# Editing a minibinder against the mercuric resistance operon regulatory protein

The binder covers a largely helical surface near the N-terminus of the bacterial mercuric resistance operon regulatory protein. This surface is rich in arginine, with tyrosine, threonine and glutamate side chains among the positive charges. All structures and binding effects described here are computed, and none has been measured.

Target sequence: MRIKEAAEKAGVGVETLRYYERRGLLDAPPRTGAGYRSYDAEAVRVVRFIKGAQELGFTLKEVAELLALREGGTCSEARAAAELKLEDVGRKIERLRAIRAALEELVSTCTGTGSTRSCPILEAMEGQE

Starting binder, 63 residues: SRAEEIAARIALENLIGSFDKAFTLLAKEFVDEEDADDDDYEYSEDMIKAAEAFEKVFDENHV

The two are predicted to dock like this:
């Protein structure tokens, strides 16, 4: 299939598929006798894999490592990569919880009245902490 | 460069969205619609710089 159909089947834009190919995450497809790039069903599965991994928060650099495991690794190695990502996600959740707590405190100390020149919320953003 | 500045802006403005959706917006800045359908299209130097900067910013800041 040509690039536009492959991108549609994988659920990505054409330029995203080109970028994955440029990044070496997808093998350059063979050309037909007519000169077109010919993507097969495996190419679509690889692009779906890359997209899915990115949706879980893996960087493209990490996705390259996951693709190597998909071709010749073990389930134990893939689990280890997922466990590291879980730790990363856990740290992000803790940071977001801390931000929420700080904002809740700022909101609780402000009456919502007065001018912005004396607003405690805006003064806190100028940052003495 | 100017291409890298544009890429960083688009990445930061679209961190909540998917990589693909944000990258598609980036490509509209550097790739004409006529070239998008061309099997022989190759990225310009500016598009290459922009794409690499975009990936870096998006991957460093995505949630």
């Amino acid at each position: 299939m040509r690039i536009k159909e492959a991108a549609e089947k994988a659920g990505v834009g054409v330029e995203t598929l080109r970028y994955y190919e440029r990044r070496g995450l997808l093998d350059a497809p063979p050309r037909t006798g007519a000169g077109y790039r010919s993507y097969d069903a495996e190419a679509v599965r690889v692009v779906r894999f890359i997209k899915g991994a990115q949706e879980l928060g893996f960087t493209l650099k990490e996705v390259a490592e996951l693709l190597a495991l998909r071709e010749g690794g073990t389930c134990s190695e893939a689990r280890a990569a997922a466990e590291l990502k879980l730790e990363d996600v856990g740290r992000k959740i803790e940071r977001l919880r801390a931000i929420r707590a700080a904002l809740e405190e700022l909101v609780s100390t402000c009456t919502g009245t007065g001018s912005t020149r004396s607003c405690p919320i805006l003064e806190a953003m100028e940052g003495q902490e | 460069s100017r291409a890298e500045e544009i890429a960083a802006r688009i990445a930061l403005e679209n961190l909540i969205g998917s990589f693909d959706k944000a990258f598609t917006l980036l490509a509209k800045e550097f790739v004409d619609e006529e070239d998008a359908d061309d099997d022989d299209y190759e990225y310009s130097e500016d598009m290459i710089k922009a794409a690499e900067a975009f990936e870096k910013v998006f991957d460093e800041n995505h949630v």

Edits always refer to the binder. Each variant is made from, and compared with, the best design so far, called the parent.

## The helix bearing target Glu15 and Arg18

Ala36Met, Phe58Tyr and Asp59Glu together are predicted to be beneficial, and the variant becomes the parent. In binder helix 3, Met36 keeps alanine's backbone hydrogen bond to target Arg18 and reaches far enough to lie against target Glu15. In helix 4, position 58 has no lasting contact either way, and Glu59 repeats aspartate's contacts with target Thr59 and Leu60. The added packing may help, but no edit can be credited individually.

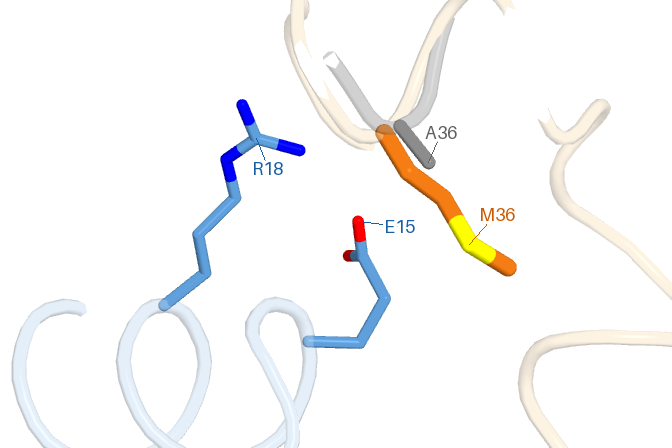
Ala36Met near target Glu15 and Arg18, with the old side chain gray, the new one orange and target residues blue. Dashes in these pictures mark polar contacts in a single prediction; the text counts only contacts that most of the models share.

Tyr43Trp, in a binder loop, is expected to enhance affinity and is carried forward. Tyrosine rests against target Arg18 and Arg22 and hydrogen-bonds to the backbone of Glu15 and Tyr19. Tryptophan packs against all of these residues and hydrogen-bonds to Glu15. Its broader ring probably covers this patch better, outweighing the loss of backbone hydrogen bonds from binder Met36 and Asp38 to target Arg18.

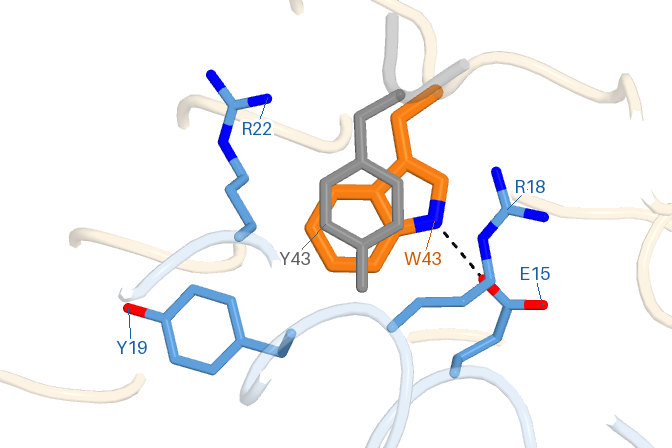
Tyr43Trp with target Glu15, Arg18, Tyr19 and Arg22.

With Phe23Leu and Thr24Asn, both in binder helix 2, predicted binding is weaker. Leu23 keeps phenylalanine's packing on target Thr16 and Tyr19 but no longer reaches Glu15. Asn24, replacing a threonine that only grazes the target, touches target Gly13 and hydrogen-bonds to Thr16 and the Glu15 backbone. These polar gains apparently do not make up for the missing ring.

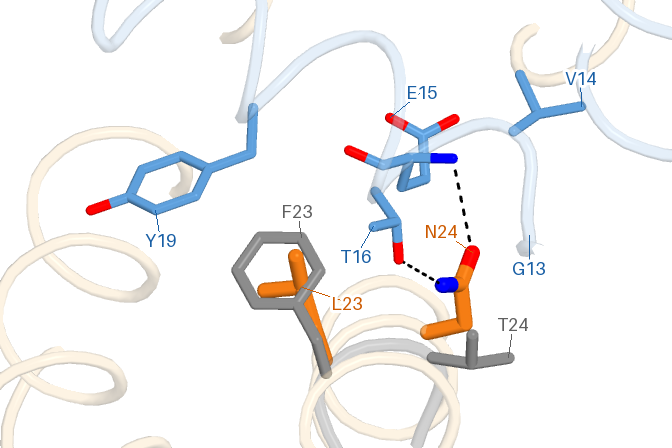
Phe23Leu and Thr24Asn with target Gly13 through Thr16 and Tyr19.

The combination of Thr24Asn, Trp43Arg and His62Lys is predicted to be deleterious. Asn24 again meets target Gly13 and Thr16, while position 62, in the binder's tail, stays marginal to target Lys92. Arg43 forms a salt bridge with target Glu15, but gives up packing on Tyr19 and Arg22 and brings a positive charge close to Arg18. Lost coverage and repulsion are plausible causes.

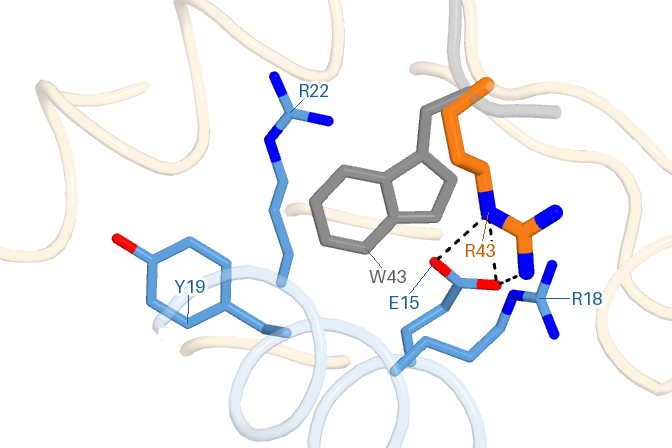
Trp43Arg with target Glu15, Arg18, Tyr19 and Arg22.

## Binder helices 2 and 4 and the central patch

Glu60Ala is predicted to be neutral and is not kept. Neither side chain at this helix 4 position engages the target, so removing the charge probably matters little.

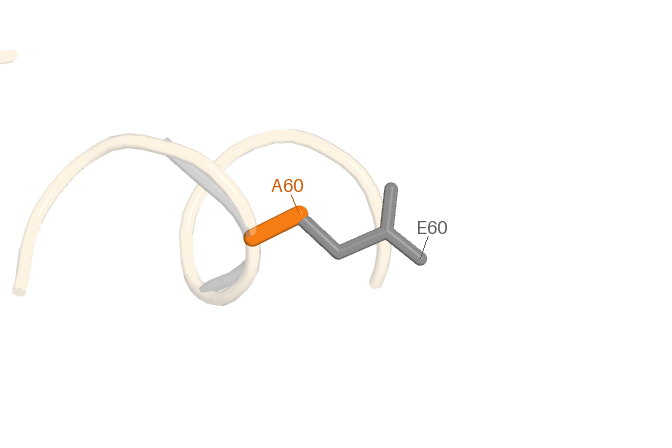
Glu60Ala, with no target residue close enough to be drawn.

Gly17Leu with Thr24Asn is expected to help, and this variant becomes the parent. Asn24 turns a glancing contact into a hydrogen bond with target Thr16, and binder Asp38 regains its backbone hydrogen bond to target Arg18. Loop position 17 makes no steady contact as glycine or leucine, so any contribution from it is likely indirect.

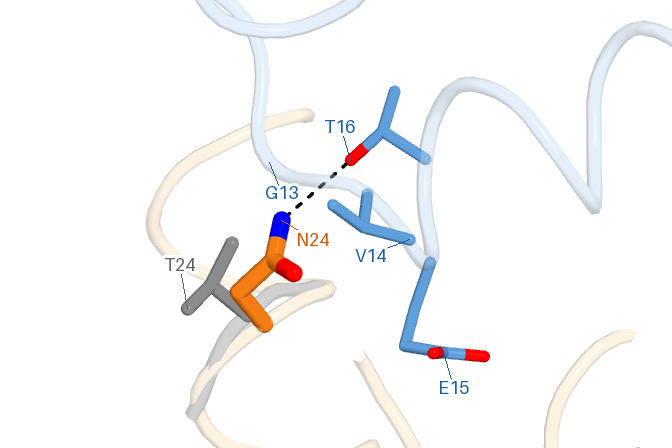
Thr24Asn with target Gly13, Val14, Glu15 and Thr16.

Phe23Leu, Trp43Arg and His62Lys together are expected to reduce affinity sharply. The variant cannot be placed reliably on the target, so its contacts are unknown. In the parent, His62 is peripheral, whereas Phe23 and Trp43 both cover target Glu15 and Tyr19. Removing both rings may leave too little to anchor the binder.

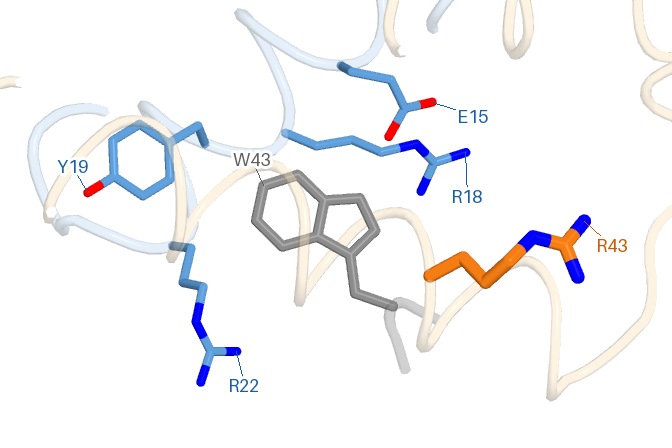
Trp43Arg overlaid on the parent's pose, with target Glu15, Arg18, Tyr19 and Arg22.

Phe23Leu alone is predicted to be deleterious. Leucine again retains target Thr16 and Tyr19 and loses Glu15, and extra contacts from binder Phe19 and Asn24 do not compensate. Hydrophobicity thus seems insufficient here without the reach and flat face of the ring.

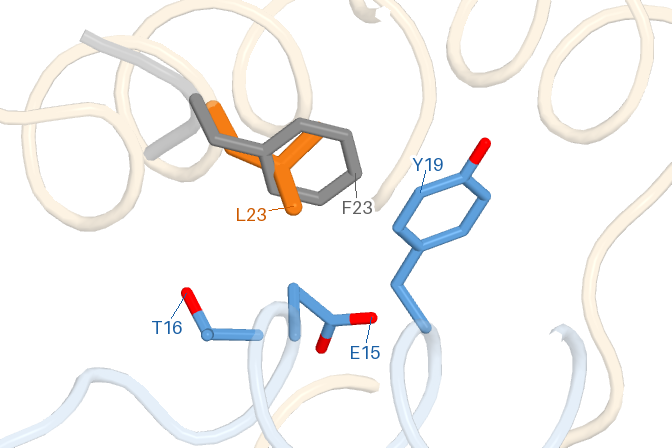
Phe23Leu with target Glu15, Thr16 and Tyr19.

For Glu55Leu, in helix 4, predicted binding is far weaker. The parent's glutamate hydrogen-bonds to target Tyr19, packs against Tyr19 and Leu60, and forms a salt bridge with Arg23. The variant has no dependable binding pose. Leucine can make neither polar interaction, which suggests that the carboxylate is central to this site.

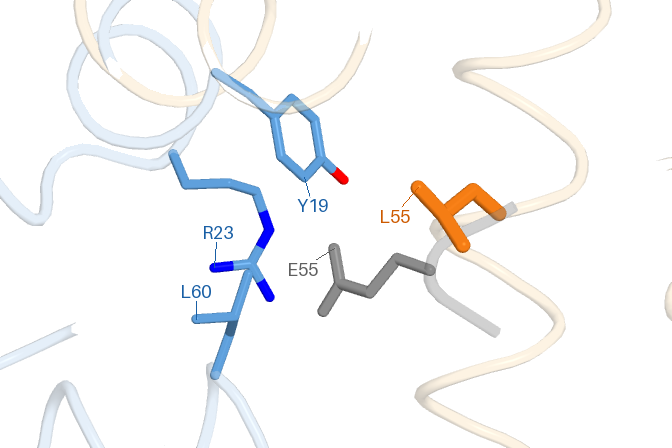
Glu55Leu overlaid on the parent's pose, with target Tyr19, Arg23 and Leu60.

Phe23Ser is expected to hurt severely. Serine hydrogen-bonds to target Thr16 but abandons all the packing on Glu15, Thr16 and Tyr19. Binder Trp43 also loses its packing on target Glu15, and binder Asp37 its salt bridge to target Lys4. The decline from phenylalanine through leucine to serine is consistent with a need for broad nonpolar coverage.

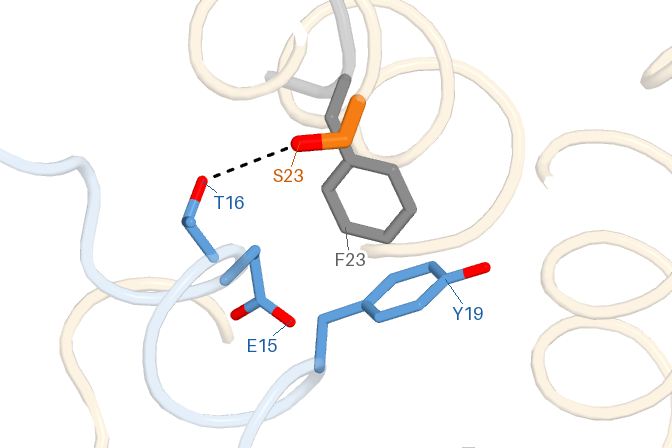
Phe23Ser with target Glu15, Thr16 and Tyr19.

Val31Ile with Trp43Arg is expected to reduce affinity. The longer Ile31, in a binder loop, settles against target Glu15, which valine only brushes. Arg43 again pairs with Glu15 and sits near the like charge of target Arg18, while tryptophan's packing disappears. Arg43 is the likelier cause, since every variant carrying it fares worse, although it is never tested alone.

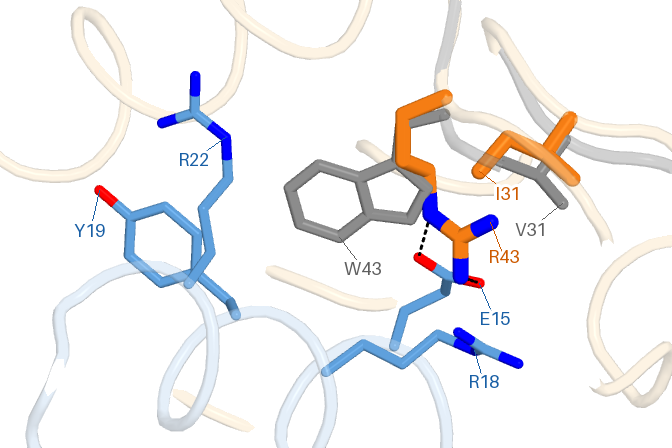
Val31Ile and Trp43Arg with target Glu15, Arg18, Tyr19 and Arg22.

## The rim of the interface

Asp37Glu, in helix 3, is predicted to be neutral, and the parent stays. Both acids lie against target Lys4 and form a salt bridge with it, so the extra length seems easily accommodated.

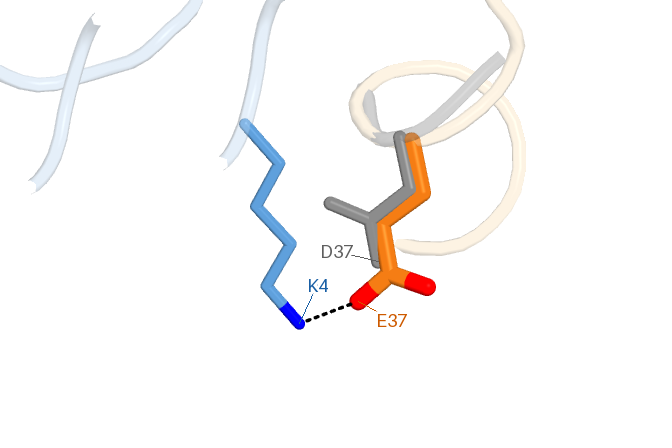
Asp37Glu with target Lys4.

Asn24Thr and Glu59Asp, which restore starting residues, leave predicted binding about the same and are not adopted. Thr24 loses the hydrogen bond to target Thr16, while Asp59 matches glutamate's packing on target Thr59 and hydrogen bond to the Leu60 backbone. Unless their effects cancel, neither position explains much of the earlier gains.

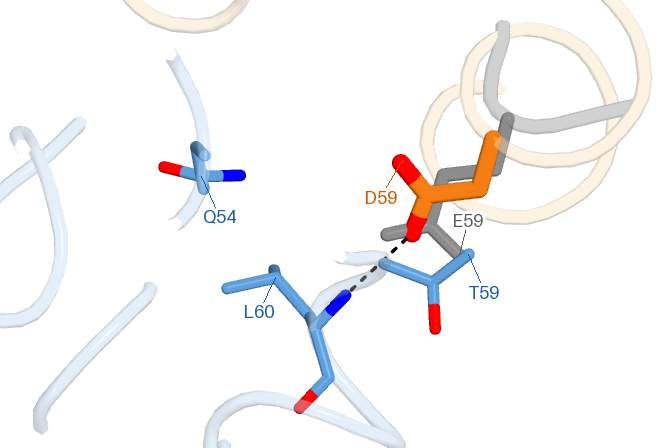
Glu59Asp with target Gln54, Thr59 and Leu60.

Asn24Leu is also predicted to be neutral and is set aside. Leucine loses the hydrogen bond to target Thr16 and finds no steady contact in its place. That bond therefore appears dispensable, which points indirectly to Leu17 as the useful edit in the Gly17Leu and Thr24Asn pair, though the contacts do not say why.

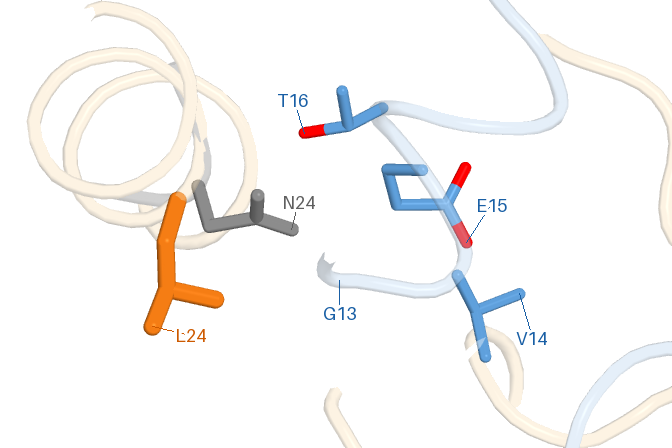
Asn24Leu with target Gly13, Val14, Glu15 and Thr16.

Asp37Gln is expected to have little effect on affinity, so aspartate is retained. Uncharged glutamine gives up the salt bridge and scarcely reaches target Lys4. This ion pair may contribute little because water competes for both charges.

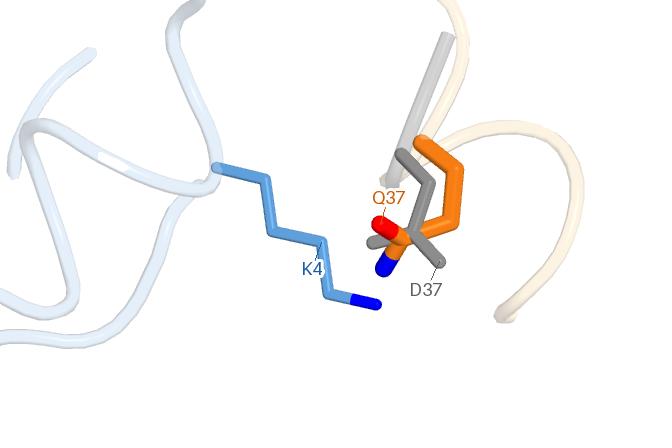
Asp37Gln with target Lys4.

## The binder face over target Tyr19

Phe19Leu with Phe23Tyr is predicted to be strongly deleterious. In the parent, binder Phe19 rests on target Tyr19 and Gln54, beside Phe23 on Glu15, Thr16 and Tyr19. No trustworthy pose emerges for the variant. A smaller side chain at 19 may leave a gap, or the new hydroxyl at 23 may not fit, and these possibilities cannot be separated.

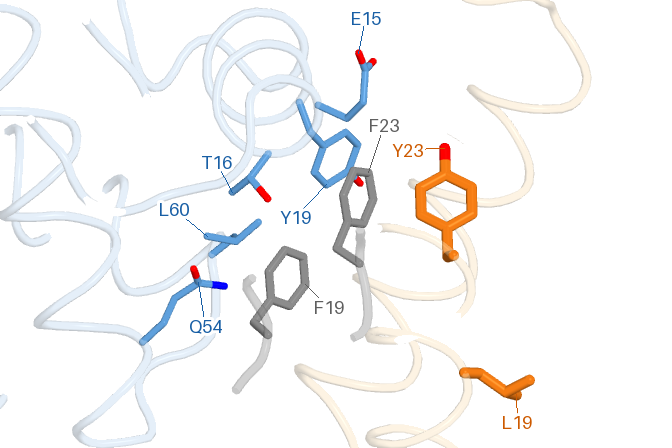
Phe19Leu and Phe23Tyr overlaid on the parent's pose, with target Glu15, Thr16, Tyr19, Gln54 and Leu60.

With Glu5Arg and Phe23Leu, predicted binding is weaker. Position 5, in helix 1, has no lasting target contact with either charge. Leu23 again loses target Glu15, and the outcome resembles that of Phe23Leu alone.

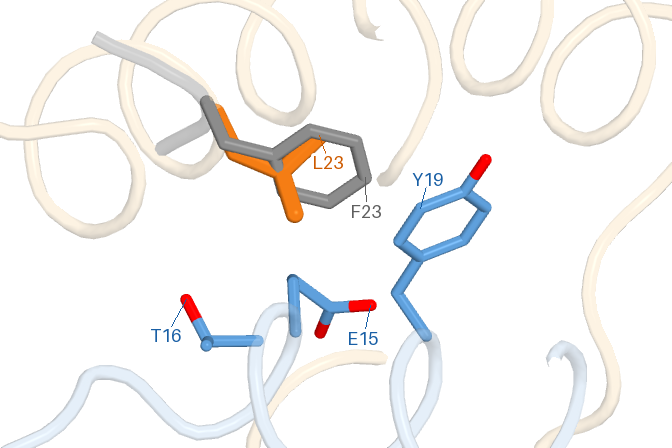
Phe23Leu with target Glu15, Thr16 and Tyr19.

## What the target favors

The best design carries Gly17Leu, Thr24Asn, Ala36Met, Tyr43Trp, Phe58Tyr and Asp59Glu. Its predicted binding is far stronger than that of the starting binder, and its interface is modelled with confidence.

Final binder: SRAEEIAARIALENLILSFDKAFNLLAKEFVDEEDMDDDDYEWSEDMIKAAEAFEKVYEENHV

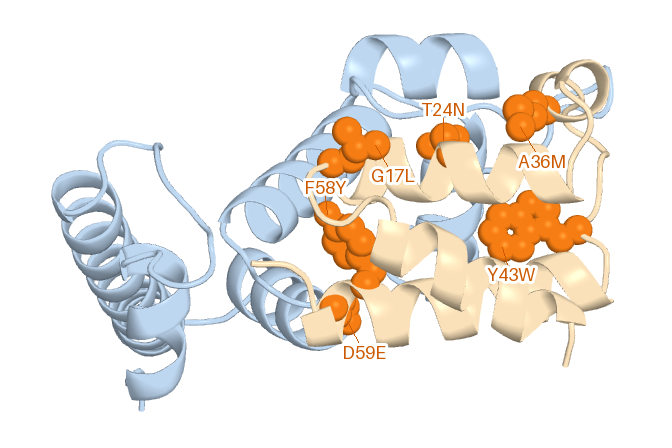
The final complex, with the target pale blue, the binder pale orange and side chains that differ from the start as orange spheres.

The predictions favor broad aromatic side chains over the target helix spanning Glu15 to Arg22: phenylalanine at binder position 23 and tryptophan at 43. They also favor glutamate at binder position 55, where it meets target Tyr19 and Arg23. Binder Phe19 is prudent to keep, although it is changed only alongside another edit.

Binder Asp20 hydrogen-bonds to target Gly13 and Thr16, and binder Asp39 and Asp40 pair with target Arg2 and Arg31, but these positions are untested. Binder Met36 and Leu17 arrive in beneficial combinations without being isolated, while positions 24, 37 and 60 tolerate the substitutions tried.

The predictions argue against shrinking binder position 23, making position 55 nonpolar, or placing arginine at 43 beside target Arg18. In these variants, a new hydrogen bond or salt bridge does not make up for lost aromatic packing.